User: The target is KilR, a killing protein from Enterobacterales, possibly just one domain of it, and the binder is a nanobody.

Target sequence: MQFYGTTHLPRDNVQPGMLVRHKGRTWRASANVMQGLYLDSLAVKTRVTDELIEVCLDHRGQPATH

Starting nanobody: EVQLVESGGGLVQPGGSLRLSCAASGFTFSKNNYIHWVRRAPGKGEELVARLSLYDGRTYYADSVKGRFTISADISKNTAYLQMNSLRVEDTAVYYCARLQFRSARSPGPGFSVHWGQGTLVTVSS

Folding the sequences together gives this model.
Amino acid sequence: MQFYGTTHLPRDNVQPGMLVRHKGRTWRASANVMQGLYLDSLAVKTRVTDELIEVCLDHRGQPATH
Amino acid sequence: EVQLVESGGGLVQPGGSLRLSCAASGFTFSKNNYIHWVRRAPGKGEELVARLSLYDGRTYYADSVKGRFTISADISKNTAYLQMNSLRVEDTAVYYCARLQFRSARSPGPGFSVHWGQGTLVTVSS
């Protein structure tokens, strides 16, 4: 996947399927619920509670998804 | 009834400057909005040129325009701008303004919406 930059969103605005940059890696958002934003597959609990989330963008500047 | 209207395009010689405007109506720019300038050159695909986050003020520029283009917004006039300096023939394109608005992940419906203007033509030629 080509890099077209990133943007920071409030965590509440991150949708499942978006690609997220976190701790030097790219993750797929799996769920976003009251307890936090989960990254990775649905079988793995990886939760982040940061207020701002760095998401990857596509060639049109929209959130990249996978 | 949401509209974005670009203006300021035209014919300019290499090395020249233009300032594009993107006037919004039917909504007010807000901190959950992201303003994009995207261009389409003849026979080519779309290229994100610049982006401004109204949330935190961060900007992005394509490598091809870094140092030459500046995105900005005047919220009191509900208008965004692209200042284009040191123009080159390869900057010839139709320039589109877009507003990206994100929604809460807990709300039903699409996670974000995009509103595009109709574009303004910039021609850089001797």

What is the site like?

Advisor: It takes in the target's strand from Y4 to P10, the polar stretch around D12, N13 and Q15, the hydrophobic M18, L52 and L57, and the loop from H59 to P63. Numbering is sequential along each chain, with no antibody scheme. All structures and effects here come from comparing computed models, not from measurement.

User: Weaker or stronger: the binder with Y55→L/R58→Y?

Advisor: Neither, by prediction. The nanobody has no reliable placement on KilR with or without these CDR2 substitutions, so there are no contacts to compare. The starting design remains the parent sequence, the best so far, from which the next mutant is made.

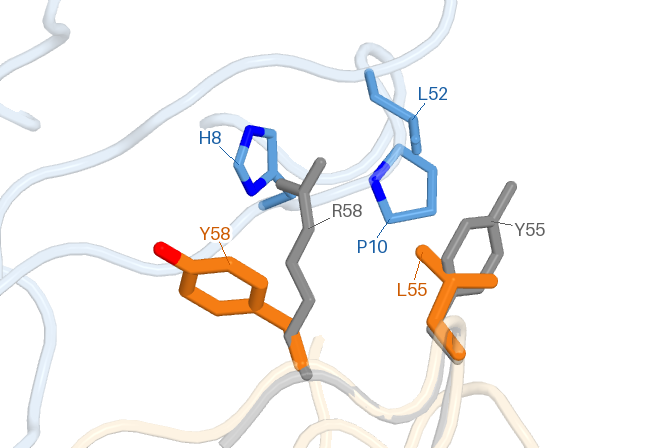
Y55→L/R58→Y near target H8, P10 and L52, with old side chains gray, new ones orange and target residues blue. These views use one predicted model apiece and draw its polar contacts as dashes; the discussion ignores those that don't recur across predictions.

User: Would one expect the L100→M/F112→W mutant to bind less well than the parent sequence?

Advisor: No, better binding is expected, and both CDR3 substitutions are carried forward. A credible pose now emerges: M100 rests against target Q62 and P63, while W112 covers target Q15, M18 and P63 and hydrogen-bonds to Q62. A flexible chain and a broader ring may fit this patch well, though neither can be credited alone.

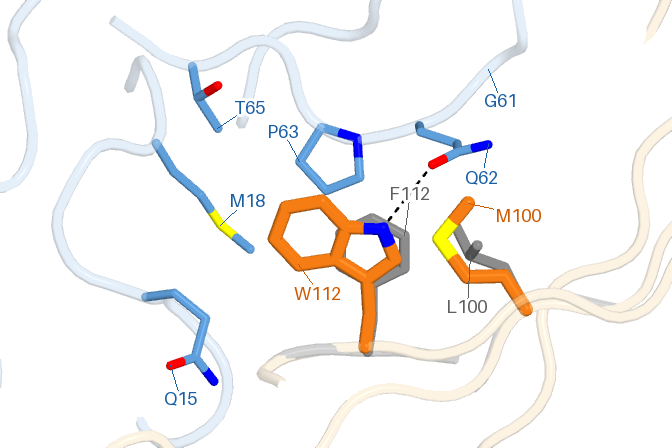
L100→M/F112→W with target Q15, M18, Q62 and P63.

User: Could you say whether R106→S/G111→N is favourable for binding?

Advisor: No, it is predicted to be strongly unfavourable. In the parent sequence, R106 forms a salt bridge with target D12 and G111 grazes target Q15; the mutant has no dependable pose. Losing the charge pair or glycine's flexibility could be responsible.

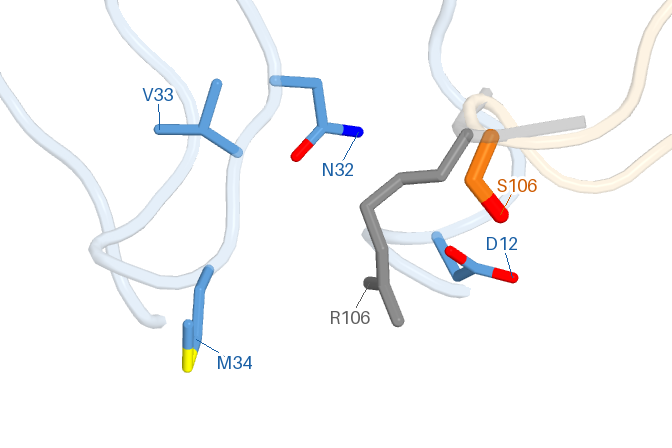
R106→S with target D12, N32, V33 and M34.

User: Is predicted binding weaker or stronger with Y55→W/G111→S?

Advisor: Weaker, in the model. Binder Y55 lies against target P10 and L52, and with both positions enlarged the placement becomes uncertain. Crowding at either is plausible.

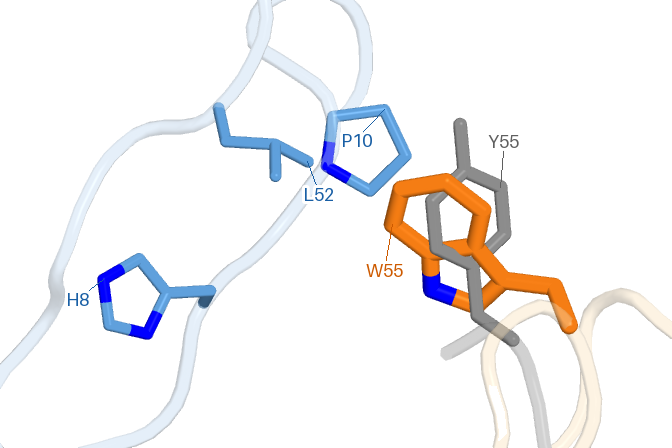
Y55→W with target H8, P10 and L52.

User: Would one expect poorer binding from F102→R?

Advisor: Yes, far weaker binding is predicted. Binder F102 nestles among target L9, N13, M18 and P63, whereas arginine leaves no convincing pose. This largely nonpolar patch probably cannot accommodate a charge.

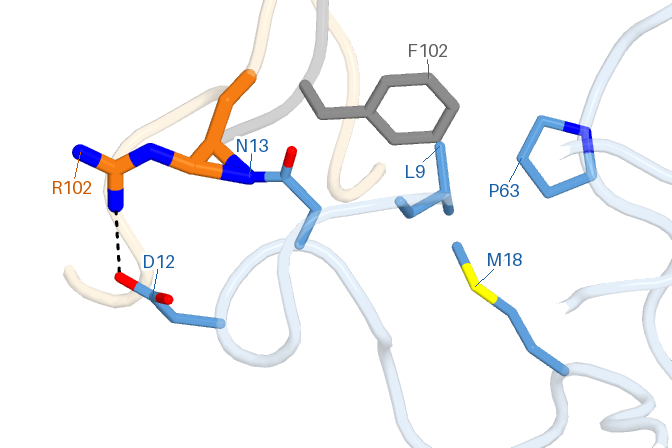
F102→R with target L9, N13, M18 and P63.

User: Is V114→T a favourable change?

Advisor: It is predicted to be neutral, so valine stays. Valine presses against target Q62, and the similarly shaped threonine hydrogen-bonds to it instead, apparently an even trade.

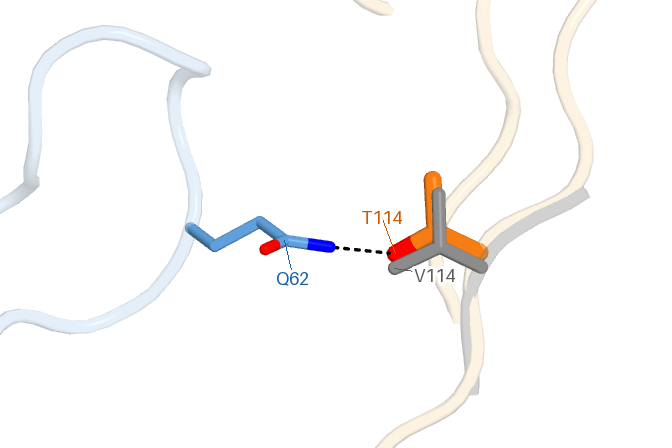
V114→T beside target Q62.

User: Weaker or stronger with R103→Q?

Advisor: Neither, as modelled, and the parent sequence stands. Both residues hydrogen-bond to target Q15 through their backbone, which may be why this side-chain swap matters little.

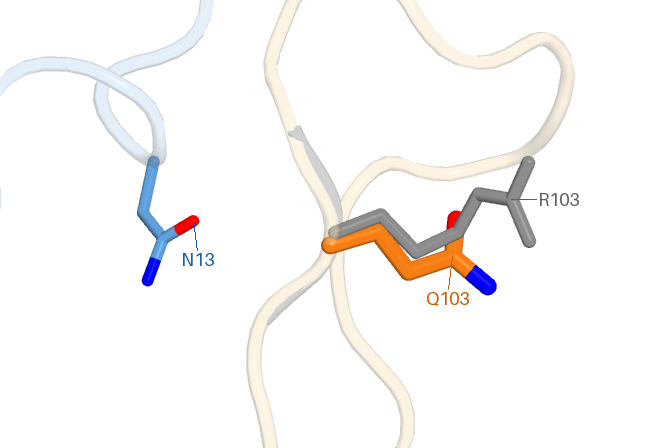
R103→Q beside target N13.

User: Is the W112→Y mutant expected to bind less well?

Advisor: Yes, weaker binding is predicted. Tyrosine keeps the hydrogen bond to target Q62 and leans on Q62 and P63, but loses tryptophan's contact with target Q15 and M18. The larger ring seems better able to span the patch.

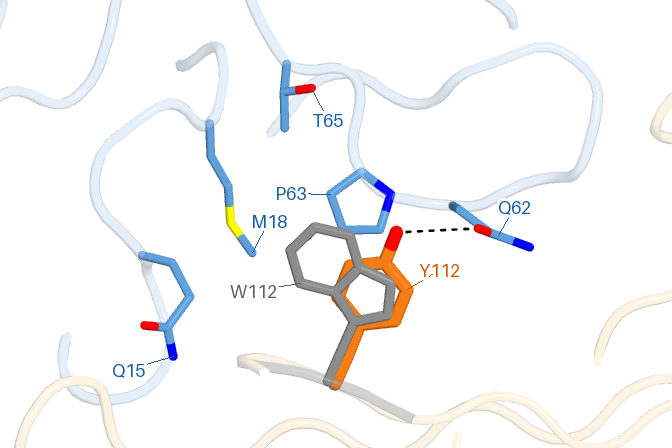
W112→Y with target Q15, M18, Q62 and P63.

User: Does D56→E/R58→P/R103→K favour binding?

Advisor: No, the prediction is unfavourable. Binder position 56 still only brushes target H8 and L52, and position 103 keeps its backbone bond to target Q15. Proline, however, loses R58's packing and hydrogen bond with target H8, while binder E46 and L48 lose contacts along target H59 to G61. Proline may distort CDR2, but its effect is not isolated.

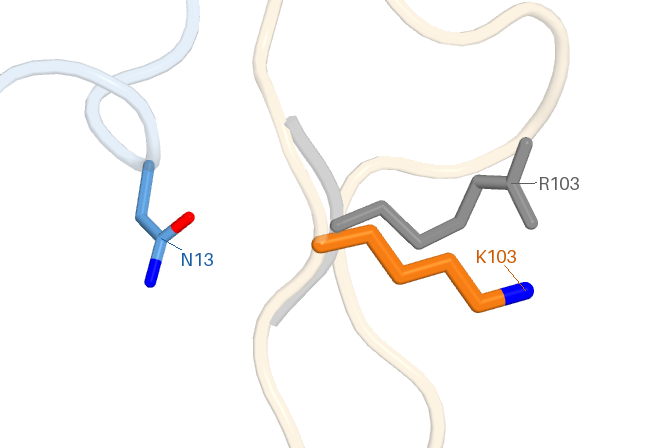
R103→K beside target N13.

User: Weaker or stronger: the binder with R51→T?

Advisor: Stronger, by prediction, and it becomes the parent sequence. The CDR2 arginine contacts target T7 and L57 and hydrogen-bonds to T7 and the G61 backbone; threonine only skims target T6 and L57. Binder L48 gains packing against target L57, although binder H36, L48 and R58 each lose an interaction. The contacts alone do not explain the gain; perhaps a bulky, charged residue is costly to bury here.

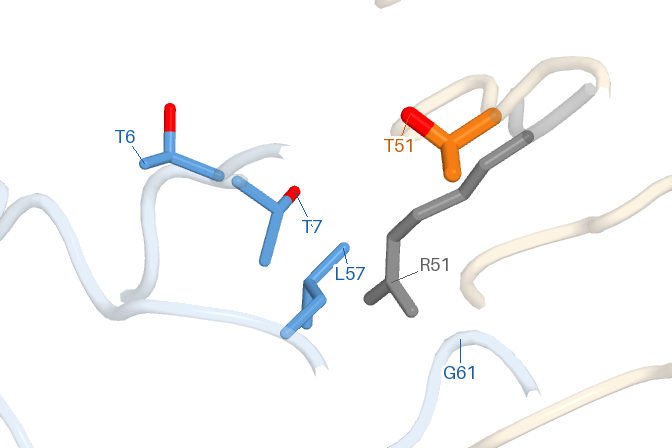
R51→T with target T6, T7, L57 and G61.

User: Would one expect F102→M to weaken binding?

Advisor: No, better binding is expected, and M102 is kept. It retains contact with target L9 and N13 while giving up M18 and P63. Binder Y34 now meets target T7, and binder L48 packs against target H59. A pliable nonpolar chain may let the surrounding interface settle closer.

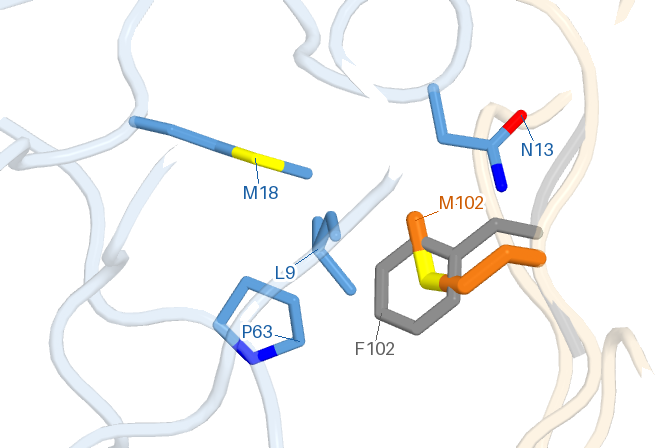
F102→M with target L9, N13, M18 and P63.

User: Could you say whether R103→Y/G111→N is favourable?

Advisor: It is modelled as neither helpful nor harmful, and is not kept. Binder position 103 adds a backbone hydrogen bond to target N13, while position 111 trades its backbone bond to target Q15 for packing. These effects may cancel.

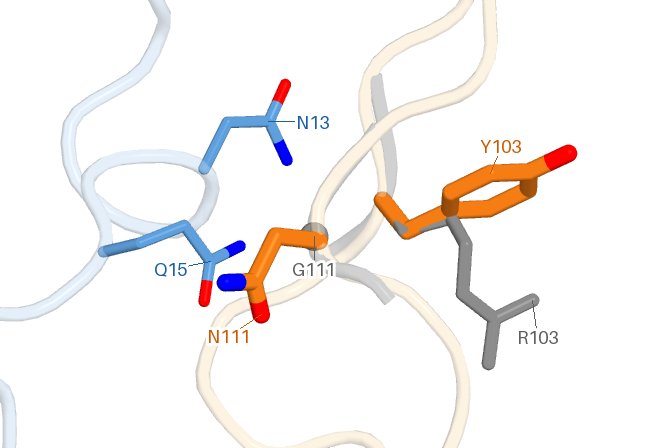
R103→Y/G111→N with target N13 and Q15.

User: Weaker or stronger with G111→N alone?

Advisor: Weaker, in the prediction. Asparagine again lies against target Q15 without glycine's backbone bond, and binder W112 shifts its packing from target Q15 to Q62. This suggests that Y103 offsets a real cost in the previous mutant.

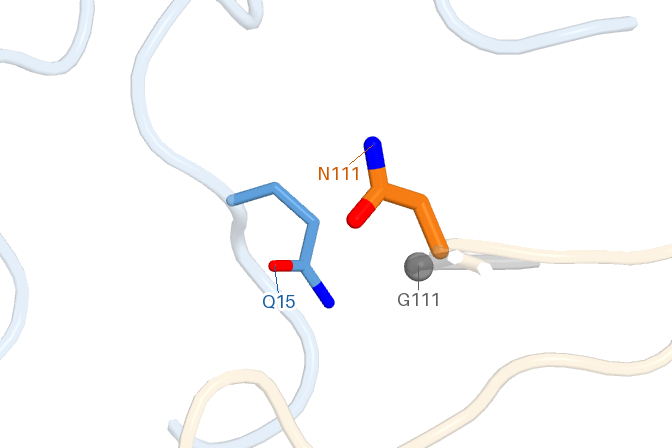
G111→N beside target Q15.

User: Would S30→T/G111→N be expected to bind less well than the parent sequence?

Advisor: Yes, weaker binding is predicted. Binder position 30, in CDR1, has no lasting contact either way. N111 touches and hydrogen-bonds to target Q15, but binder W112 shifts as before, so asparagine is the likelier cause.

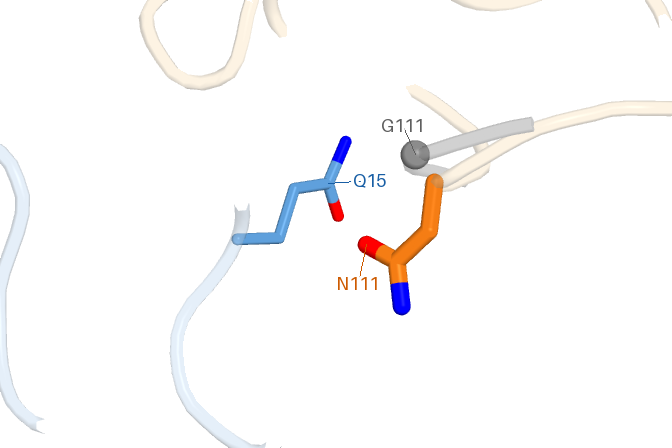
G111→N beside target Q15.

User: Is G109→V favourable?

Advisor: Neutral, as computed, so it is not adopted. Neither glycine nor valine at this CDR3 position consistently reaches the target.

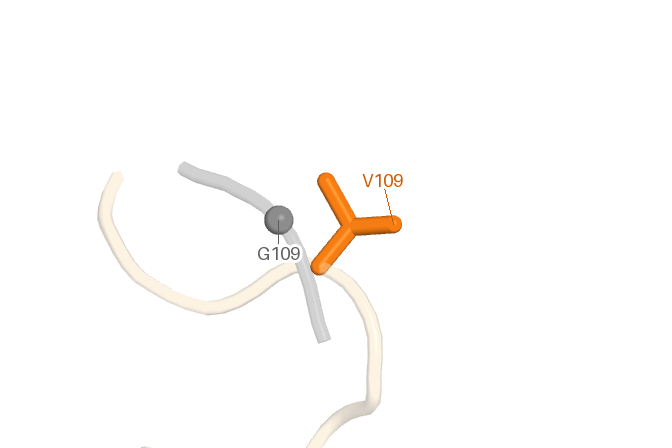
G109→V, with no target residue close enough to draw.

User: Does A105→T make predicted binding weaker or stronger?

Advisor: Neither, by prediction, and alanine stays. Both share a backbone-to-backbone hydrogen bond with target D12 and touch target N32. Threonine adds packing with D12 and a hydrogen bond to target Q15, so extra contacts need not bring a gain.

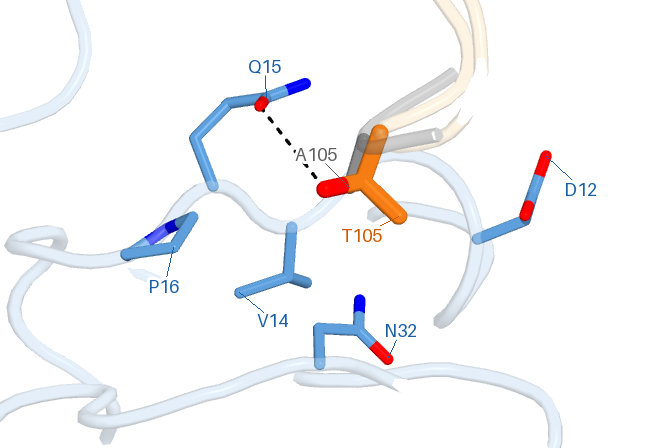
A105→T with target D12, Q15 and N32.

User: Would one expect a loss of binding with M100→S?

Advisor: Yes, a large loss is predicted. Binder M100 sits against target P63, and with serine the nanobody cannot be placed reliably. A short polar side chain probably fails to cover the proline ring.

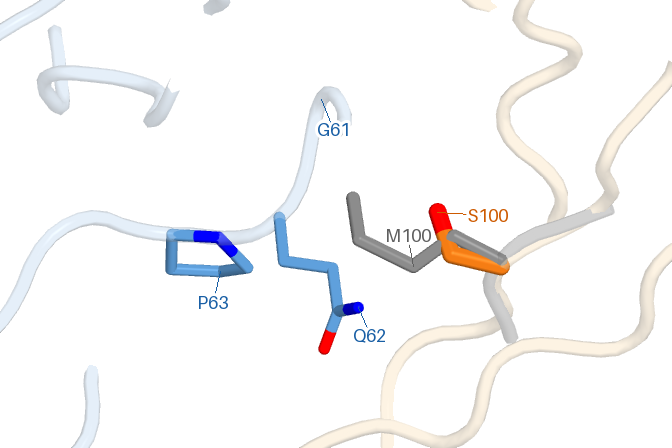
M100→S laid onto the parent sequence's pose, with target G61, Q62 and P63.

User: Is S107→R/G109→V/G111→N a favourable change?

Advisor: Yes, it is predicted to be favourable, and all three are kept. R107 gains a backbone hydrogen bond to target Q15, which V109 just reaches. N111 holds the backbone bond to Q15 that glycine makes, packs against it, and bonds to the backbone of target N13. Binder A105 moves from target N32 to N13 and Q15, while binder R103 and W112 release Q15. Since N111 alone does worse and V109 alone is neutral, the combination may reshape CDR3; R107 is never tried by itself.

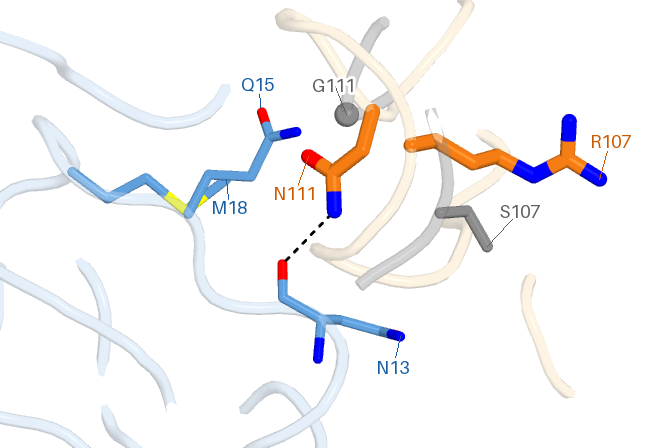
S107→R/G111→N with target N13, Q15 and M18.

User: Weaker or stronger: the binder with Y55→F/A105→G/R106→S?

Advisor: Weaker, as modelled. F55 preserves tyrosine's contact with target P10 and L52. G105 keeps its backbone bonds but loses alanine's packing against target N13, V14 and Q15. R106 has no persistent contact in this parent sequence, whereas the S106 backbone bonds to target Q15. Nearby, binder S104 and P108 gain contacts as R103 and R107 lose hydrogen bonds. Glycine may loosen the loop, though the substitutions cannot be separated.

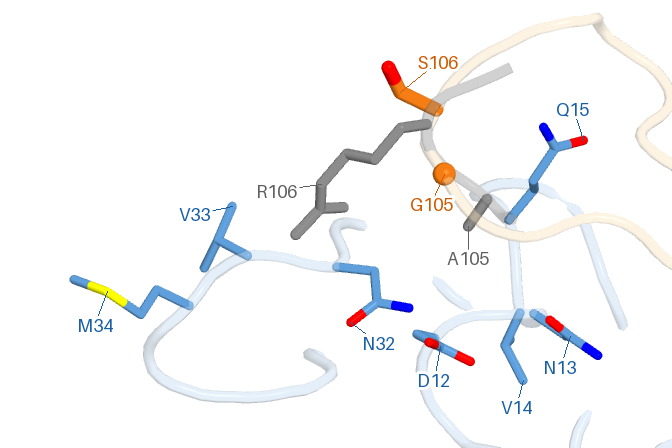
A105→G/R106→S with target D12, N13, V14 and Q15.

User: Which design comes out best overall?

Advisor: The one carrying R51→T/L100→M/F102→M/S107→R/G109→V/G111→N/F112→W. It has a confidently modelled interface and is predicted to bind far better than the start.

Final sequence: EVQLVESGGGLVQPGGSLRLSCAASGFTFSKNNYIHWVRRAPGKGEELVATLSLYDGRTYYADSVKGRFTISADISKNTAYLQMNSLRVEDTAVYYCARMQMRSARRPVPNWSVHWGQGTLVTVSS

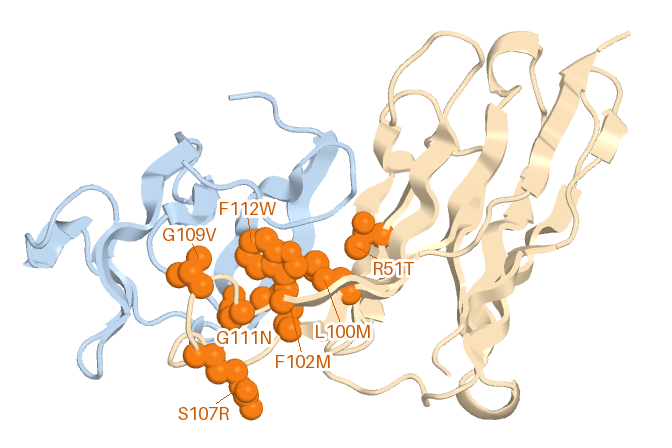
The whole final complex, with the target pale blue, the binder pale orange and side chains that differ from the start as orange spheres.

User: What does KilR want from a binder?

Advisor: The predictions favour a nonpolar CDR3 core: methionine at 100 against target P63, methionine rather than phenylalanine at 102 against target L9 and N13, and tryptophan at 112 across target M18, Q62 and P63. Beside it, binder residues 103 to 105, 107 and 111 hydrogen-bond to target D12, N13 and Q15, largely through backbone atoms, so loop shape appears important.

In CDR2, they favour threonine over arginine at 51, near target L57. The best model also keeps binder Y55 on target P10 and L52, binder R58 on target H8, and binder Y34 and Y60 along the target's first strand. The framework takes part too: V38, E46 and W116 surround target R60, with E46 forming a salt bridge, and binder L48 pairs with the backbone of target H59.

The predictions argue against arginine at binder position 102, serine at 100 and tyrosine at 112, and less certainly against proline at 58 or glycine at 105. They favour asparagine at 111 only in company, here with R107 and V109.